# Side-chain preferences of a minibinder against an HdeA/HdeB family protein

A tyrosine in a loop marks the site studied here on an HdeA/HdeB family protein from Methyloceanibacter. Nearby helices carry leucines among charged residues, and a 94-residue minibinder faces this surface mainly with its strands. All structures and binding outcomes below are computed, and none comes from an experiment.

Target sequence: MSLRLKSFAAATRSFALSLVLAATCGTGASAQVTIDVSKITCDQFALYKVASPDTIAVWLSGFYSGKSGNTVVDVERLKGNEKKLRDYCLENPDTNLLEAVETLMKP

Starting binder sequence: QDYLNLKNYDEEDVKEFIEEEMKEAVEEEFGDLSKYDFRIDGDLDSSPSKKSKGYAGYEMKFYLDGKKYVYAARAKIEDDKLYIDKDNIAEEEQ

Predicted complex (target, then binder):
Amino acid sequence: MSLRLKSFAAATRSFALSLVLAATCGTGASAQVTIDVSKITCDQFALYKVASPDTIAVWLSGFYSGKSGNTVVDVERLKGNEKKLRDYCLENPDTNLLEAVETLMKP
Amino acid sequence: QDYLNLKNYDEEDVKEFIEEEMKEAVEEEFGDLSKYDFRIDGDLDSSPSKKSKGYAGYEMKFYLDGKKYVYAARAKIEDDKLYIDKDNIAEEEQ
């Protein structure tokens, strides 16, 4: 028996330019995907339930680098850090993703 | 079977097991595969890169009518058996 979750977002083409300025155009007309990274669990990260782990890891690298003003990316280190995060998340599925990142960043 | 026996297995056995689980998941999501141009894209990706006592992650990419997807699975290793604990299919971002 396997547990399967459907993760398909139907929103990939929702940003068409609309020439109509109807008063009700904002009610449910836009299919947008927004991600609050602070809400992601390790299970969601590892199983592609929000976005690919690669995408999230690149964003995390930018987020933390931005805090320190660091504009240099070591691509091999980023790949290695993503692997460590994925491995940690497989063993800790209920852990909040950012908490997992902070745990792995500690000396 | 819903598991792979880890006694006397090799990497090809693992790949075949994950492929079978993936095809079942794809048919559950999309229906009969014969209705689609389905093909597997590349090799099995695993994390950690070797088996362990607890959990392992597997990823396999595929195309369905020209759209690329990833099958991601968390597998559990228990009593010399590998079985899928949880899985998901996602469209690959371009």

Each step modifies the best design so far and is compared with it.

## The binder's fifth and second strands

Step 1 makes the edit Ile89→Ala. The isoleucine lies against target Phe8, and its backbone hydrogen-bonds to target Ser7. Predicted affinity falls sharply, so the starting design is retained. The variant cannot be placed reliably on the target, which suggests that the starting arrangement depends on a bulky hydrophobic side chain here.

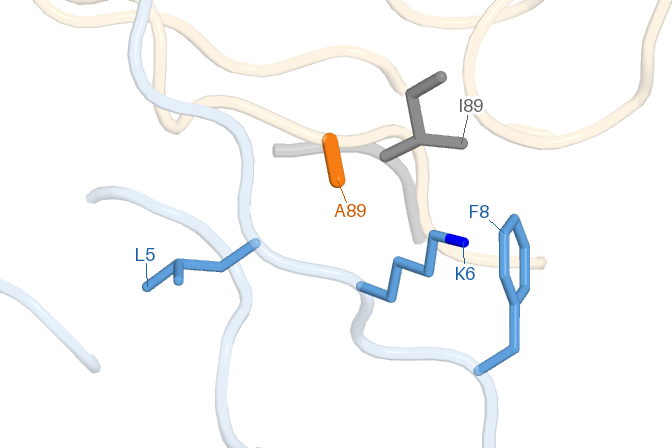
Ile89→Ala beside target Leu5, Lys6 and Phe8, with the old side chain gray, the new one orange and target residues blue. Here and below, any dashes link polar atoms that lie close in one sampled model; some don't hold up in repeat predictions, and the text doesn't count them.

Step 2 combines Pro48→Ala + Lys86→Arg. The proline grazes target Lys83, Asp87 and Leu90. The lysine touches target Leu5 and Leu47 and forms a salt bridge with target Asp43, but sits near the like charge of target Lys49. The predicted effect is positive, and both edits are carried forward. In a shifted pose, binder Arg86 pairs with target Asp43 and Asp94 and rests on Pro93, while binder Arg74 and Asn88 gain hydrogen bonds to the target backbone. Arginine's broad charged group plausibly spans the acidic residues better than lysine does, although the alanine may also contribute.

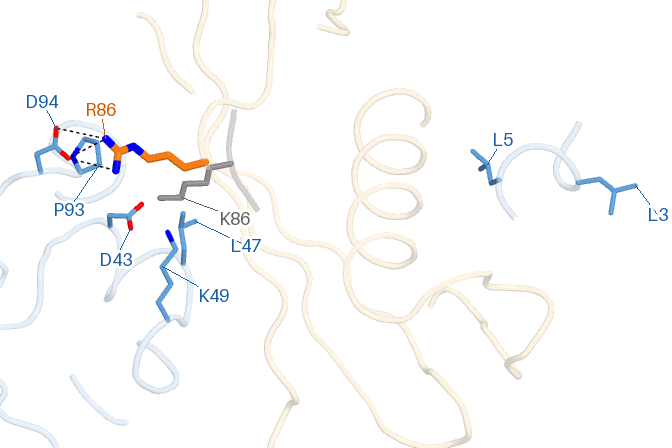
Lys86→Arg among target residues including Asp43, Lys49, Pro93 and Asp94.

Step 3, Ser47→Gly, removes a side chain that only brushes target Asp87 and Leu90. Predicted binding is essentially unchanged, and the serine stays. Glycine makes no lasting contact, so the serine apparently contributes little in this pose.

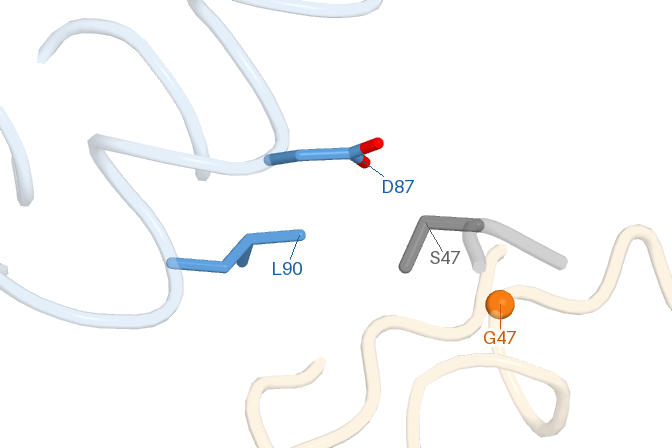
Ser47→Gly near target Asp87 and Leu90.

Step 4 replaces the same lightly engaged serine through Ser47→Ile. Predicted affinity rises, making this the best design so far. The isoleucine packs against target Arg86 and Leu90, and the pose adjusts so that binder Ala48 touches target Asp87 and binder Tyr55 hydrogen-bonds to it. A branched hydrocarbon probably suits the patch formed by the leucine and the arginine's aliphatic stem.

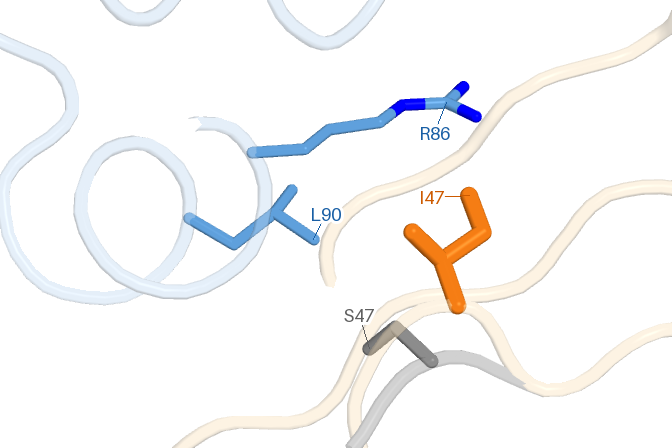
Ser47→Ile with target Arg86 and Leu90.

## The sheet facing the target's helices

Step 5 introduces Asp10→Asn + Ser46→Thr + Ile47→Tyr + Ser52→Thr. Of the replaced residues, only Ile47 steadily contacts the target, at Arg86 and Leu90. The combination is computed to be unfavorable and is dropped. Tyrosine reaches the same patch, but the pose moves, breaking the Tyr55 hydrogen bond and separating binder Arg74 from target Pro93 and binder Arg86 from target Asp94. The ring may be too bulky, though its effect is not isolated.

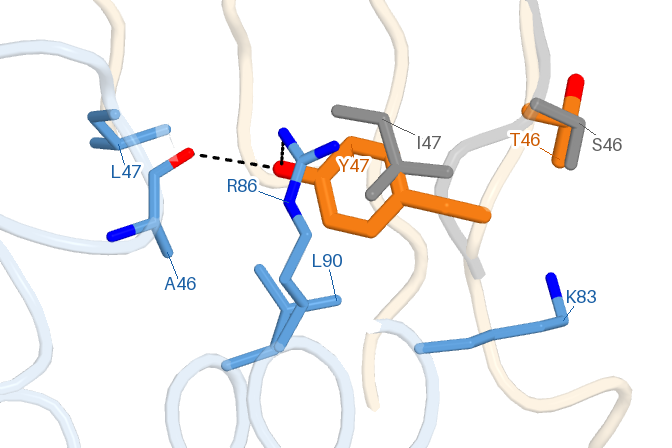
Ile47→Tyr + Ser46→Thr near target residues including Lys83, Arg86 and Leu90.

Step 6 pairs Glu28→Lys + Ala73→Pro. The helical glutamate has no stable target contact, and the alanine, in the fourth strand, just reaches target Leu47. Predicted binding is greatly reduced, and neither edit is kept. No dependable pose emerges. Proline lacks a backbone amide hydrogen and may distort the strand that carries binder Ala72 and Arg74, but the charge reversal could also matter.

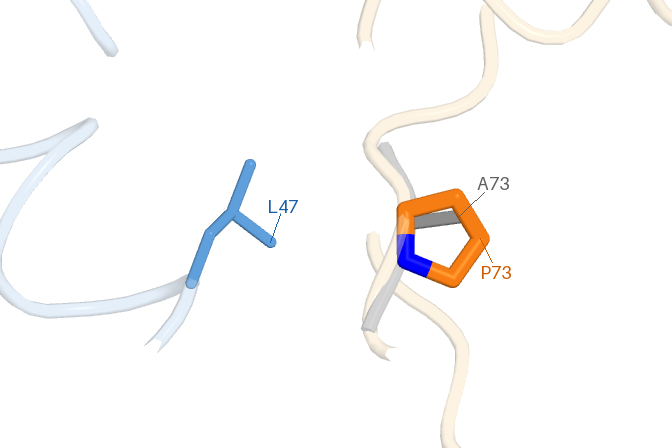
Ala73→Pro beside target Leu47.

In step 7, Ile47→Met + Arg74→Lys changes the isoleucine on target Arg86 and Leu90, along with an arginine that covers target Leu90 and Pro93 and hydrogen-bonds to the Leu90 backbone. The predicted effect is strongly negative, and the pair is discarded. Methionine still reaches the patch and lysine preserves the backbone bond, but the Pro93 contact disappears, as does binder Tyr55's hydrogen bond. These flexible side chains may fit the surface less closely, and either could be responsible.

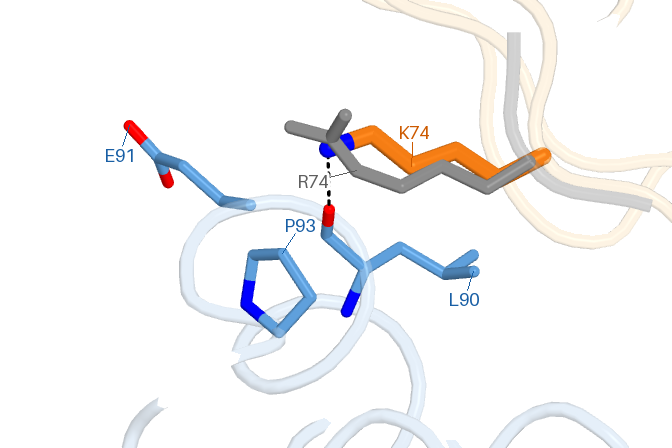
Arg74→Lys with target Leu90, Glu91 and Pro93.

## Around the target's tyrosine loop

Step 8 applies Asp87→Glu + Ala90→Tyr to the binder's fifth strand. The aspartate skims target Leu47 and Lys49, and the alanine sits against target Tyr48. Predicted affinity holds about level, so the edits are not adopted. Glutamate remains peripheral, while the new tyrosine touches target Tyr48, Ala51 and Ser52. There seems to be room for a ring, without an evident benefit from the wider contact.

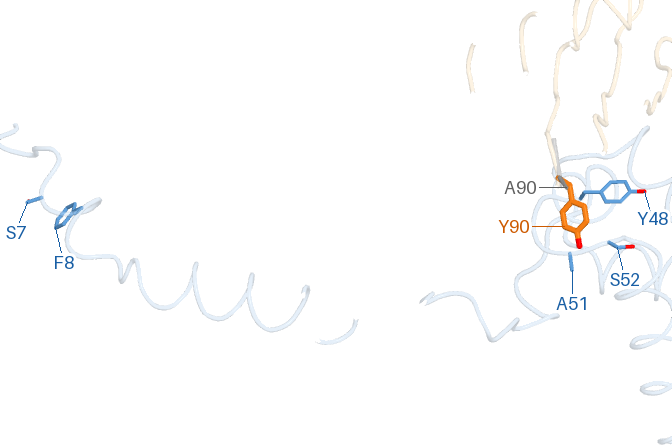
Ala90→Tyr near target residues including Tyr48, Ala51 and Ser52.

Step 9, Glu91→Trp, alters a binder residue that touched target Phe8 at the start but now has no persistent partner. The edit is computed to be highly unfavorable and is set aside. The pose shifts and tryptophan also finds no partner, so the contacts do not explain the loss.

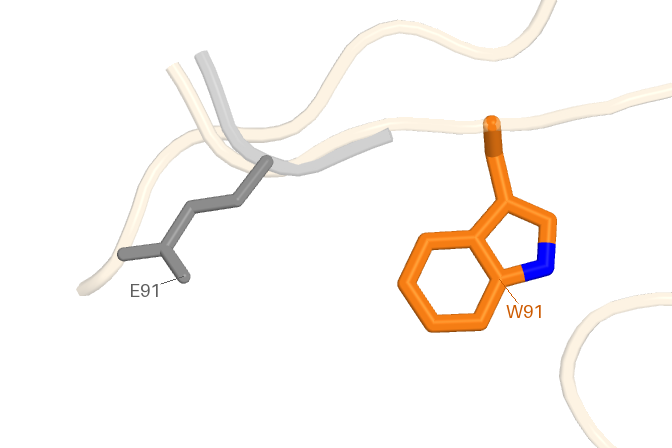
Glu91→Trp, with no target residue close enough to be drawn.

Step 10 makes Lys53→Arg + Asn88→Ser + Ile89→Ser + Glu91→Lys. The asparagine hydrogen-bonds to the backbone of target Leu47 and Tyr48 and lies against Leu47 and Lys49. Binder Lys53 grazes target Glu91, and the other two residues have no steady contact in the current pose. Predicted affinity drops steeply, and the set is rejected. Binder Lys91 reaches target Tyr48 and Lys49, but Ser88 lacks the backbone bonds. Binder Glu59 also loses its hydrogen bond to target Tyr48, and binder Arg86 its salt bridge to target Asp43. Serine is probably too short to replace the asparagine, one of several possible causes.

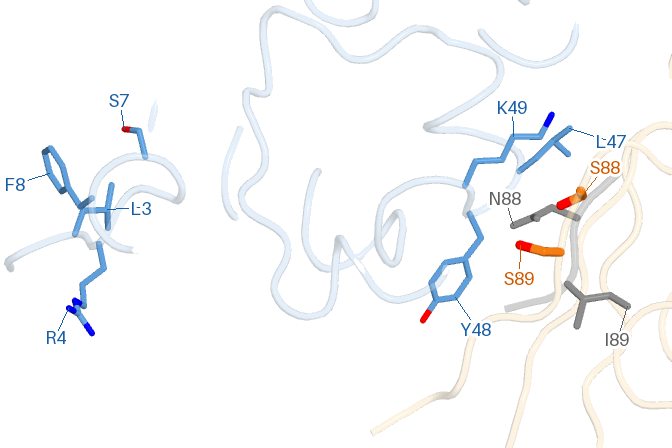
Asn88→Ser + Ile89→Ser near target residues including Phe8, Leu47, Tyr48 and Lys49.

## The target's acidic residues and the interface rim

Step 11, Ile47→Arg + Arg86→Lys, replaces the isoleucine on target Arg86 and Leu90 and the arginine on target Asp43, Pro93 and Asp94. Predicted binding is much reduced, and both edits are dropped. Binder Arg47 brings a positive charge close to target Arg86 and leaves Leu90, while binder Lys86 pairs only with target Asp43. Repulsion and the missing salt bridge probably both contribute.

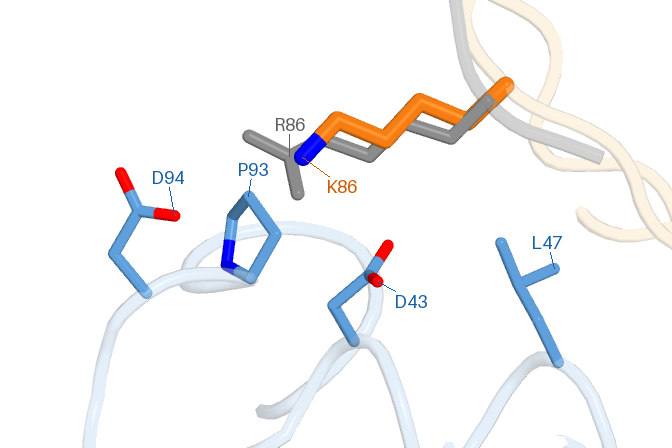
Arg86→Lys with target Asp43, Leu47, Pro93 and Asp94.

Step 12 comprises Glu19→Ile + Lys50→Asn + Tyr55→Phe + Met60→Leu. The tyrosine hydrogen-bonds to target Asp87 and rests on target Leu90 and Glu91. The lysine brushes target Asp87, and the others make no regular contact. The predicted effect is roughly neutral, leaving the best design so far in place. Phenylalanine keeps the ring contacts without the hydrogen bond. Binder Lys53 gains a salt bridge to target Glu91, while binder Ile47 leaves target Arg86. The hydroxyl appears dispensable, unless other changes offset its loss.

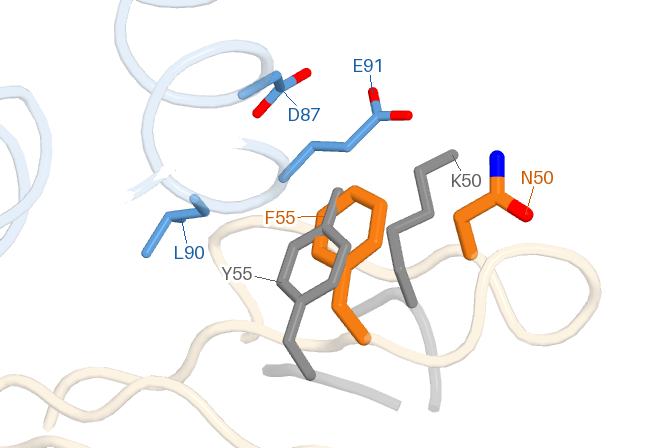
Tyr55→Phe + Lys50→Asn beside target Asp87, Leu90 and Glu91.

Step 13 tests Phe30→Leu + Tyr55→Phe + Tyr69→Glu + Arg86→Met. Binder Tyr55 engages target Asp87, Leu90 and Glu91, and binder Arg86 engages target Asp43, Pro93 and Asp94. The other two have no consistent target partner. Predicted affinity falls a long way, and nothing is retained. With no reliable pose, the cause is uncertain. Methionine cannot form salt bridges, and replacing Phe30 and Tyr69 could disturb the binder's fold. Phe55, tolerated in step 12, is a less likely cause.

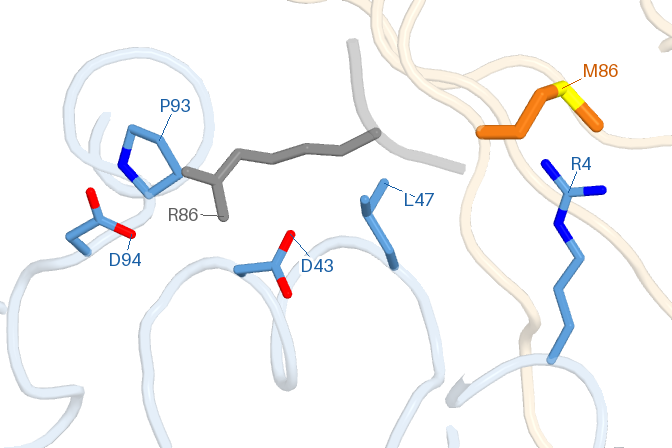
Arg86→Met near target residues including Asp43, Pro93 and Asp94.

Step 14 brings Lys50→Asn + Ser52→Glu + Glu78→Val + Glu92→Ile. Apart from the lysine's slight touch on target Asp87, none of these residues engages the target. Predicted binding is improved, and all four edits are carried forward. Binder Ile92 now lies against target Tyr48, binder Lys53 pairs with target Glu91, and binder Tyr55 adds packing against target Asp87. Hydrophobic cover for the target's tyrosine is a plausible reason, but no variant isolates it.

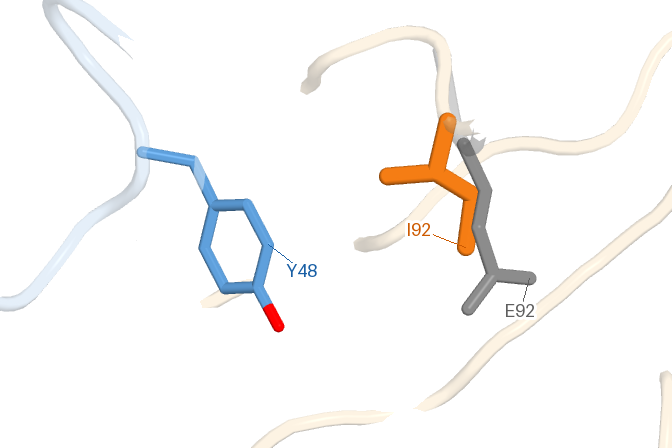
Glu92→Ile beside target Tyr48.

In step 15, the edits are Asn50→Lys + Val78→Lys + Arg86→Lys + Ile92→Leu. The arginine bridges target Asp43 and Asp94, the isoleucine touches target Tyr48, and the others lack steady contacts. This set is computed to be unfavorable and is not kept. Binder Leu92 maintains the tyrosine contact and Lys50 gains a salt bridge to target Asp87. Binder Lys86 touches target Asp43 and Pro93 but forms neither of the arginine's salt bridges, which is the likeliest source of the decline.

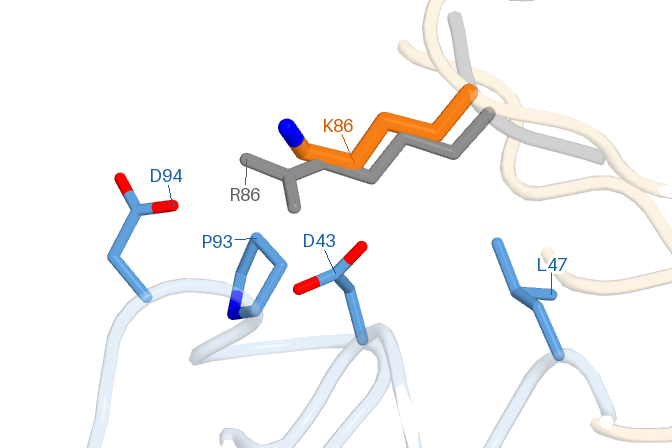
Arg86→Lys among target Asp43, Leu47, Pro93 and Asp94.

Step 16 is the single edit Asn88→Asp, at the residue that hydrogen-bonds to the backbone of target Leu47 and Tyr48. The predicted effect is large and negative, so asparagine stays. Aspartate only skims target Leu47 and Lys49, and binder Ala48 and Tyr55 no longer pack against target Asp87. Aspartate matches asparagine in size but is charged and cannot donate side-chain hydrogen bonds, suggesting that this loop needs the amide.

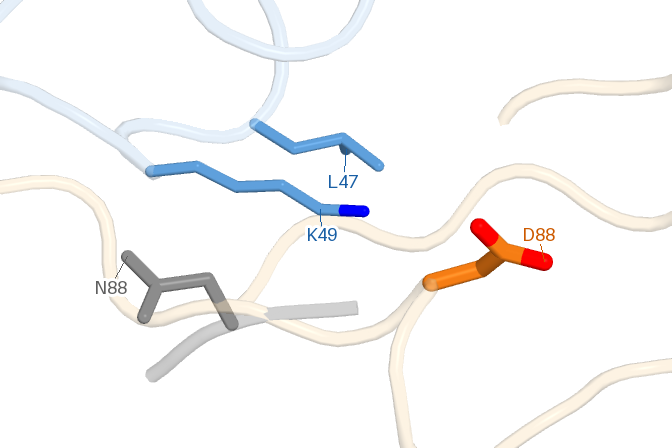
Asn88→Asp with target Leu47 and Lys49.

Step 17 combines Gln1→Glu + Ile47→Lys + Glu52→Asn + Arg86→Glu. The isoleucine sits on target Arg86 and Leu90, the arginine pairs with target Asp43 and Asp94, and the others have no lasting contact. Predicted affinity falls, and the edits are discarded. Binder Lys47 loses target Leu90, while binder Glu86 faces the like charge of target Asp43. New salt bridges, from binder Glu86 to target Lys49 and from binder Arg74 to target Asp43, may cushion the loss.

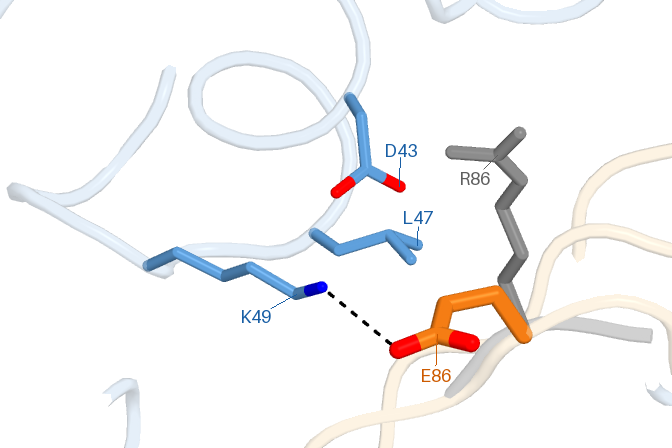
Arg86→Glu near target Asp43, Leu47 and Lys49.

## The interface as a whole

The best design overall comes from step 14, with predicted binding far better than at the start. It carries Ser47→Ile + Pro48→Ala + Lys50→Asn + Ser52→Glu + Glu78→Val + Lys86→Arg + Glu92→Ile.

Final binder sequence: QDYLNLKNYDEEDVKEFIEEEMKEAVEEEFGDLSKYDFRIDGDLDSIASNKEKGYAGYEMKFYLDGKKYVYAARAKIVDDKLYIDRDNIAEIEQ

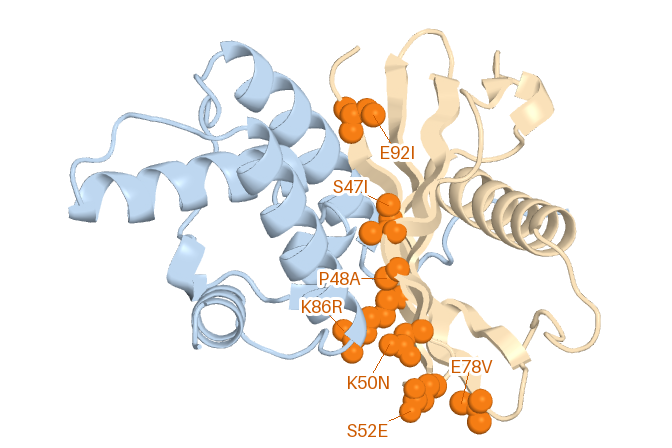
The final complex, with the target pale blue, the binder pale orange and side chains that differ from the start as orange spheres.

Single edits give the clearest guidance. The predictions favor a branched hydrophobic residue, isoleucine, at binder position 47 against target Arg86 and Leu90, and asparagine at 88 to bond with the backbone of target Leu47 and Tyr48. Combined edits point to arginine at binder position 86, between target Asp43 and Asp94, and less firmly to arginine at 74, over target Leu90 and Pro93.

In the modelled complex, binder Val70, Ala72, Ala90 and Ile92 give target Tyr48 nonpolar surroundings, while binder Glu59 hydrogen-bonds to it and pairs with target Arg86. An aromatic ring at binder position 55 covers target Leu90 and Glu91. Binder positions 59, 70 and 72 were never varied, so their roles rest on contacts alone.

The predictions argue against aspartate at binder position 88, tryptophan at 91 and, at least in the starting pose, alanine at 89. With less certainty, they also disfavor a positive charge or large ring at 47, proline at 73, serine at 88, and replacing either interface arginine, even with lysine.